The starting design was a 64-residue minibinder, three helices preceded by a loop, modelled against a DUF2147 domain-containing protein from Capnocytophaga.

Target: MKKTIFTLVTLLLGSVLYAQNQEDIVGVWLSETKDGKFQIYEEGGLFFGKLIWMKEEFEKDGKTPKKDVNNPNKSLRNEPLKGSVILKKLKYHKGEWKNGEIYDPQSGKTYHCKAKIKNNQLILRGFVGVSLLGKNTTWTRVES

Starting binder: QNNYPAFFLPFSEFMQRAQEMLADMSGEELAELAELDDDDEDDEELDRKSEAFLREWEERRRRQ

A model of the two together, with the target as the first chain:
């Protein structure tokens, strides 16, 4: 009786830890420069990141929202930058999130993206062609 | 574009430079670089190699 109960508890704990590994990217993250917060969420087995807060949301007039003015889609250029989906389609594989995209609203360009979590930090790498042609940016978790 | 949030600024500047280099590379050169990709490489070392590689390419281009 007691040995069987111990075995079941061990299996349940292992299962919870494994499931949490792929969900570890989910939550709110603060950008390296501390000017933006991103909500990472799962949809359809893939991971996305929405810009949910900006330190400087408005233009200097204090009234006009900063907009996605460099978007290659002209119909999106008048949309507020806040609420934009910046990370797209990251797929969990063996402790990392890969094959995603990162949209840079400053250039209007979209790059390949992969991510890992190290020391409770989200290390995002954007790149073109191959991973060597890329740059890291490190985000920190915002605790609830 | 100085009015944009700074959360992408160093990243955005690097990636624009990297995209210029990519546009200058042949498919064969790119394939050779892809074979050097090391999944076990330290994140900071990879970042330093990326910067050094891009700077060297920019210097060669400037001498032309």

The binder's opening loop laid Y4, F7 and F8 across a largely hydrophobic target patch that included L51, L81, I86 and P105. Its first helix set F11 and M15 against the target's strands, while the other two helices met the target loop from V128 to L133. Binder D42, D43 and D47 paired with target lysines and an arginine.

All structures and effects on binding were computed, not measured. Each mutant was built from the best design so far, called the working design, and compared with it.

According to the prediction, combining F8→M, L9→F, F11→Y and A34→R made the binder worse at holding the target. The new F9 took over target I102, Y111 and G126 from binder F11, whose replacement hydrogen-bonded to target E32. Binder A6 also lost its backbone hydrogen bonds. That reshuffling may have been costly, though no single substitution could be blamed.

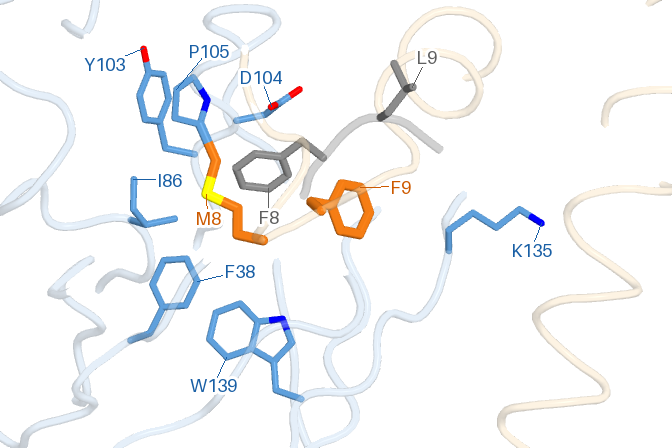
F8→M and L9→F near target F38, I86 and W139, with old side chains gray, new ones orange and target residues blue. In every panel, a dashed line is a polar contact in that particular model; some don't hold up in repeat predictions, and the text doesn't count them.

The modelled grip of the F53→L mutant tightened, and it became the working design. Both side chains rested on target L132 from the third helix. The smaller leucine may have fitted that hydrophobic neighbor more comfortably, but the contacts did not explain the gain, and some elsewhere were lost.

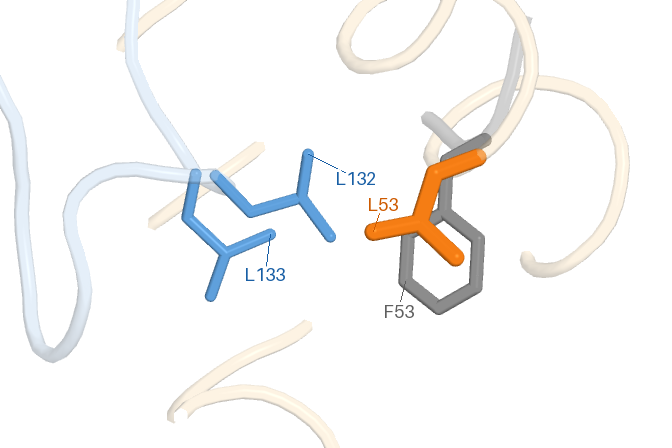
F53→L beside target L132 and L133.

Applied to the working design, Y4→F was predicted to be binding-neutral. Without its hydroxyl, this loop residue still lay against target P105 and Q106, but it lost L81 and a backbone hydrogen bond to Q106. The hydroxyl appeared dispensable, and the working design stayed unchanged.

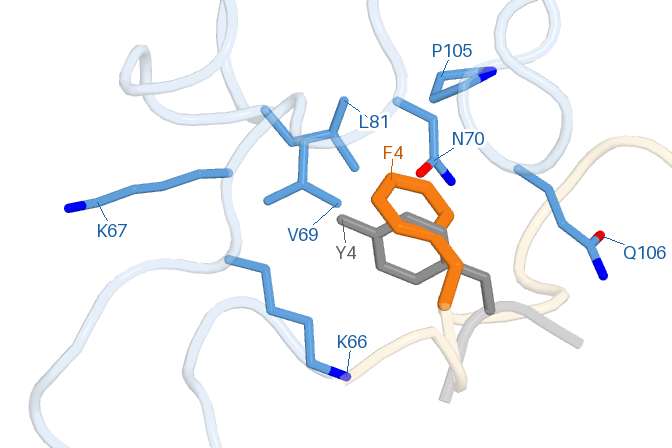
Y4→F near target L81, P105 and Q106.

F8→L left the binder no better or worse at holding the target in the prediction. In the working design, F8 had come to lie on target F38 and L51. Leucine met target I102 and D104 instead, while binder F7 picked up L51, suggesting that the loop's hydrophobic residues could cover for one another.

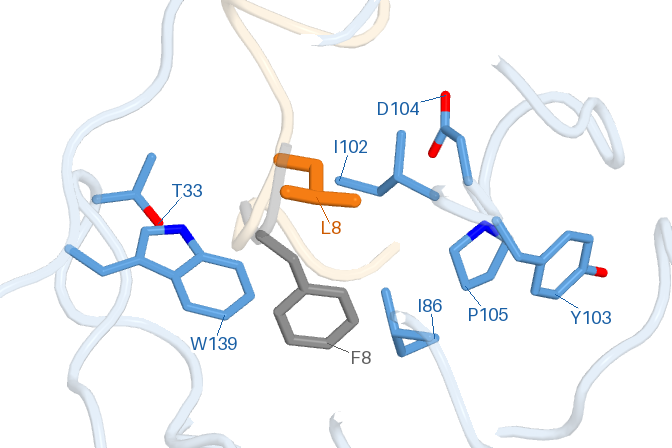
F8→L near target I102, D104 and P105.

With F7→L, L9→I, L33→I and E41→Q, the computed grip neither tightened nor loosened. Binder positions 7 and 33 kept their partners, as might be expected of swaps between hydrophobic residues, and position 41 remained off the interface. I9 gave up the contacts L9 had made with target I102 and D104, at no evident net cost.

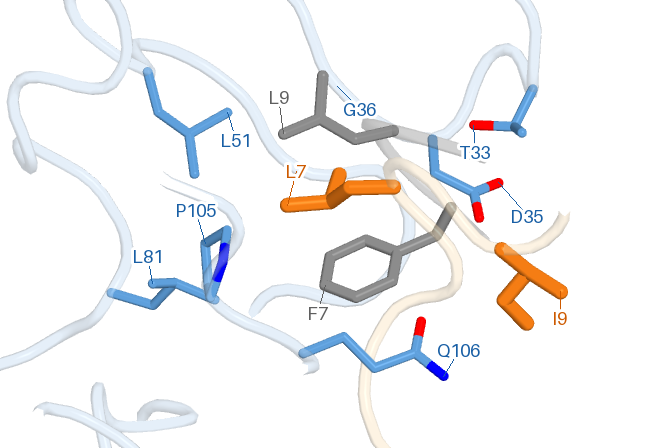
F7→L and L9→I near target T33, D35 and Q106.

Together, Y4→K, L22→F, L46→A and S50→P were predicted to disfavor binding. Lysine lost the ring's contacts with target L81 and P105. Proline removed serine's hydrogen bonds to target R125 and the backbone of L132 and G134, and may have strained the third helix. Either could have contributed, while F22 and A46 stayed with their target neighbors.

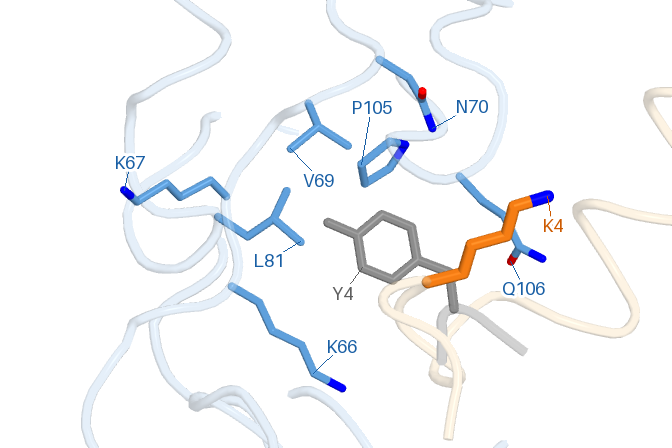
Y4→K near target L81, P105 and Q106.

The mutant carrying Q1→N, L9→K, S12→R and L33→V was expected to hold the target about as well as the working design. On the first helix, R12 gained a salt bridge to target D104 and a hydrogen bond to Q106, but K9 left the interface. V33 traded target V130 and L133 for L132, and position 1 remained free. Gains and losses may have cancelled.

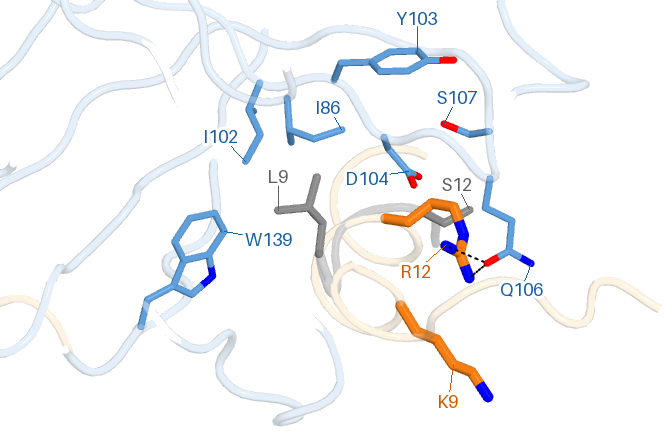
S12→R and L9→K near target I102, D104 and Q106.

After F8→P, M15→L, D43→W and S50→G, the modelled grip was about the same. P8 found target I86, I102 and W139, and L15 stayed on Y111 and F127. W43 exchanged salt bridges to target K116 and K118 for broad contact along the strands, while G50 lost serine's hydrogen bonds. Those polar links were apparently not essential in this combination.

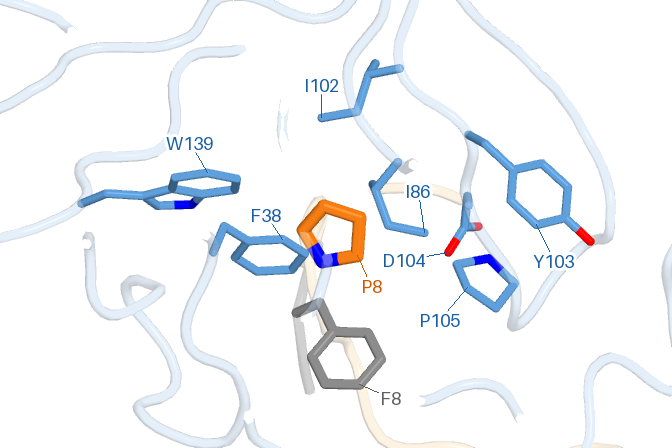
F8→P near target I86, I102 and W139.

Applied together, Y4→F, F8→P, S12→R and M15→L favored binding in the prediction, and all four joined F53→L in the working design. The binder shifted its seat. F4 now reached target L51 and I86 as well as L81 and P105, a hydrophobic setting suited to a plain aromatic ring. P8 only grazed the surface, and binder P5 settled onto target D35, G36 and F38. R12 and L15 kept their predecessors' partners. Each substitution had already appeared in a neutral mutant, so the gain probably depended on the combination.

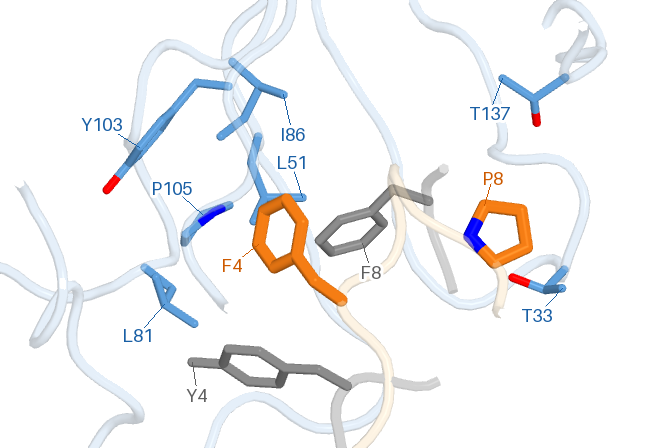
Y4→F and F8→P near target L51, L81, I86 and T137, with the old binder overlaid on the new pose.

According to the prediction, Q1→S, F14→L, D42→Q and S50→Y weakened the binder's hold. Position 1 remained marginal, but the smaller L14 no longer reached target L133 and G134. Uncharged Q42 lost the salt bridge to target K118, and bulky Y50 replaced serine's hydrogen bonds with contacts to target L132 and L133. Their separate costs could not be untangled.

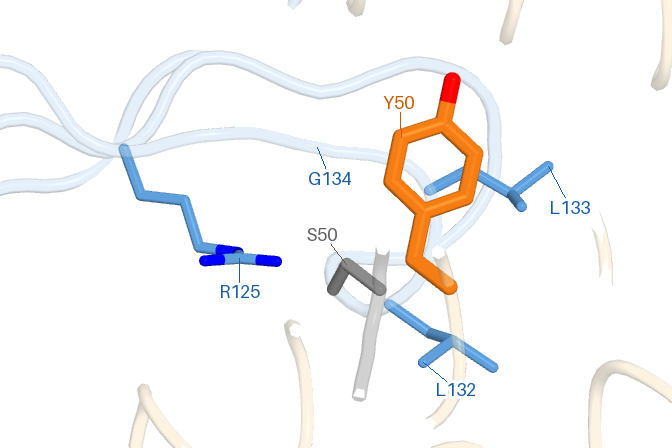
S50→Y near target R125, L132, L133 and G134.

The computed grip of the N2→P mutant neither tightened nor loosened. This residue near the binder's tip hydrogen-bonded to target Q106 through its backbone, and proline preserved that link, so the side chain seemed to matter little.

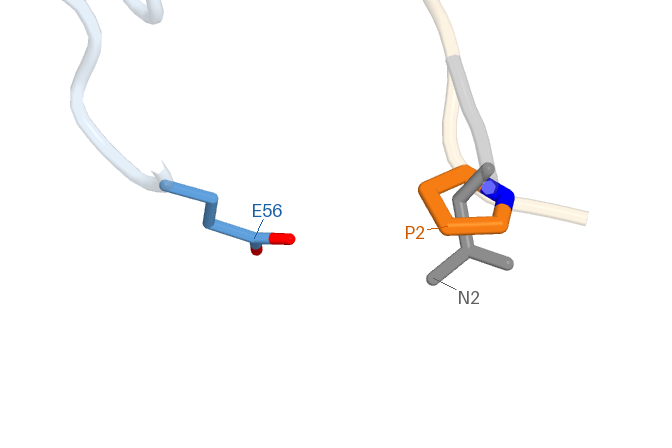
N2→P shown with target E56.

On its own, L22→F was predicted to be binding-neutral. Both residues reached from the first helix to target V128 and G129. The larger ring found no new partner, suggesting that leucine already covered this part of the loop adequately.

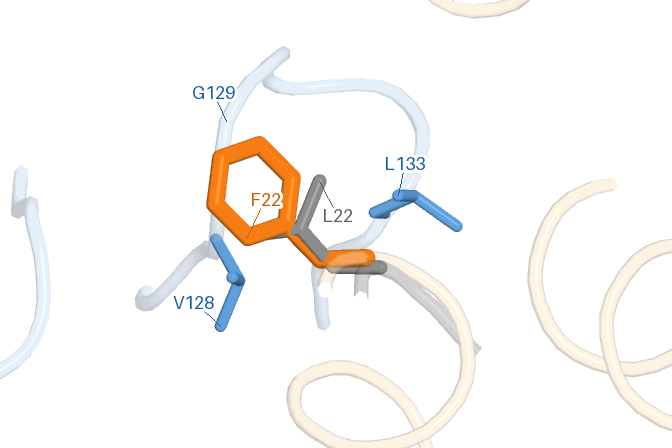
L22→F near target V128, G129 and L133.

F11→A made the binder worse at holding the target in the model. The ring had spanned target I102, G126, K135, N136 and T137, whereas alanine's methyl group reached only K135. The binder also moved, and its F4 lost target L51 and I86. This single substitution pointed to F11 as an anchor for the surrounding interface.

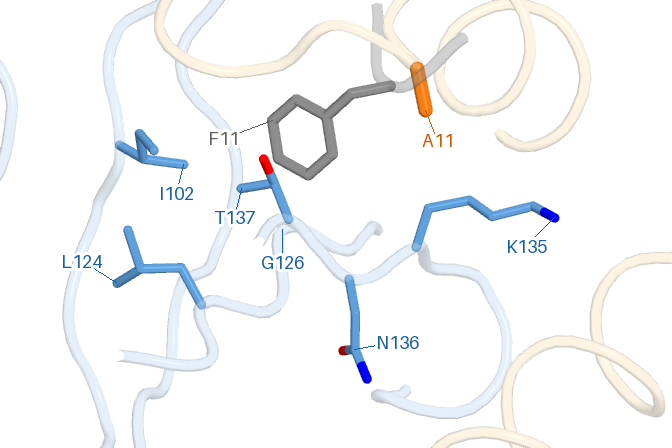
F11→A near target I102, G126, K135 and T137.

With L46→Q, the predicted grip stayed much the same. Both side chains leaned on target R125 from the third helix. Glutamine's methylene groups probably supplied enough contact, and its polar tip was a reasonable neighbor for arginine.

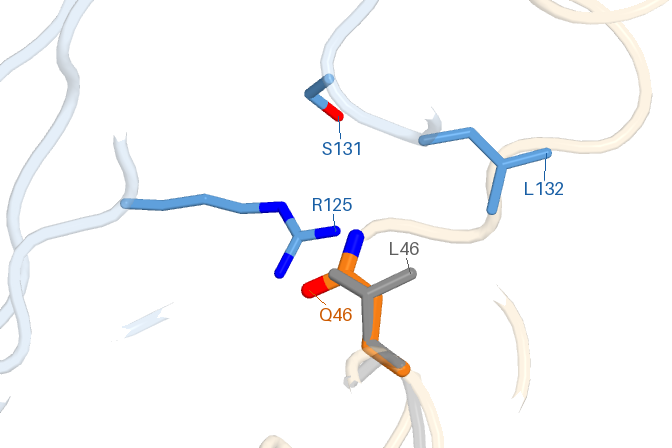
L46→Q near target R125, S131 and L132.

The combination of F4→E, L22→F, D42→Y and D43→E was computed to disfavor binding. Charged E4 left the hydrophobic patch, the binder shifted, and its P5 lost target D35, G36 and F38. Y42 gave up a salt bridge to target K118, although E43 retained aspartate's. Since L22→F alone had been neutral, positions 4 and 42 were the likelier causes.

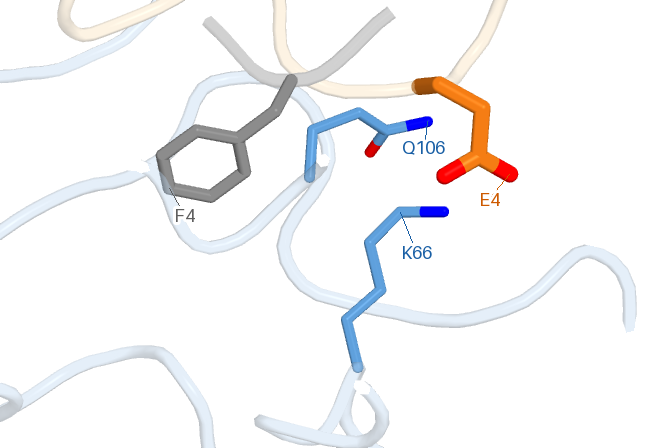
F4→E near target K66 and Q106, with the old binder overlaid on the new pose.

According to the prediction, F4→Y, P5→S, A6→P and E20→P left the binder's hold no better or worse. Y4 kept target L51 and L81 and added a hydrogen bond to D35. S5 traded proline's contacts for a hydrogen bond to target D104, P6 stayed on target F38, and position 20 remained off the interface. The loop seemed to have found a comparable arrangement.

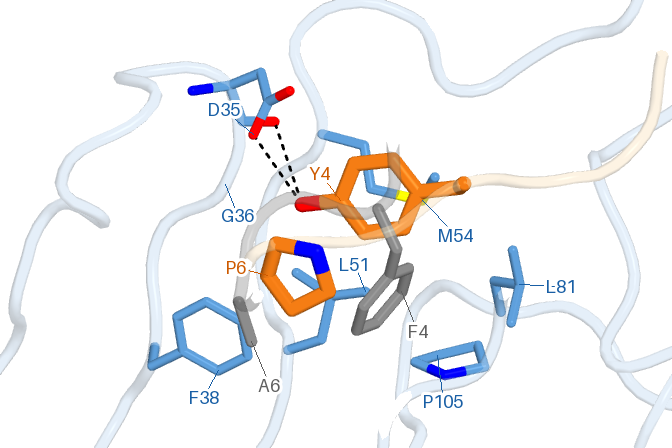
F4→Y and A6→P near target D35, F38, L51 and L81.

The best design overall carried Y4→F, F8→P, S12→R, M15→L and F53→L. It was predicted to bind better than the start, with a confidently modelled interface.

Final binder: QNNFPAFPLPFREFLQRAQEMLADMSGEELAELAELDDDDEDDEELDRKSEALLREWEERRRRQ

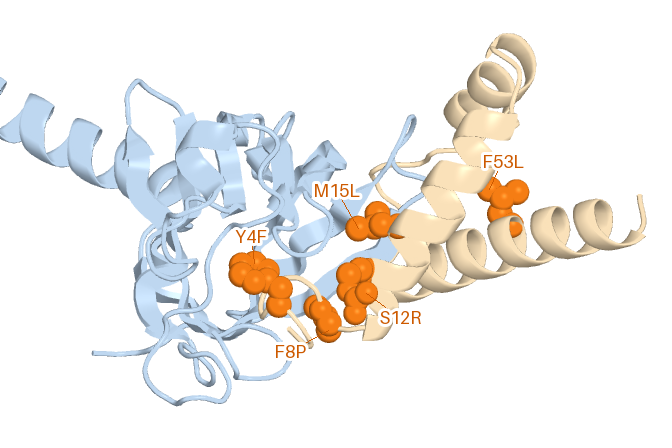
The final complex, with the target pale blue, the binder pale orange and side chains that differ from the start as orange spheres.

For this target, the predictions favored two aromatic anchors on the binder: phenylalanine at position 11, against the target strands around I102 and G126, and phenylalanine or tyrosine at position 4, on target L51 and L81. In the best design, binder F14, L15, L22 and L53 added hydrophobic cover in and around the target's V128 to L133 loop. Leucine was preferred to phenylalanine at 53, while either served at 22.

The favored design also faced target K116, K118 and R125 with acidic residues at binder positions 42, 43 and 47, and kept a small serine at 50. Evidence here was less direct: position 47 was never varied, and W43 with G50 was tolerated. Positions 2 and 46 accepted quite different side chains. The predictions argued most clearly against shrinking F11 to alanine. From combined substitutions only, they also cautioned against a charge at 4, a smaller residue at 14, losing the acid at 42, and proline or a bulky ring at 50.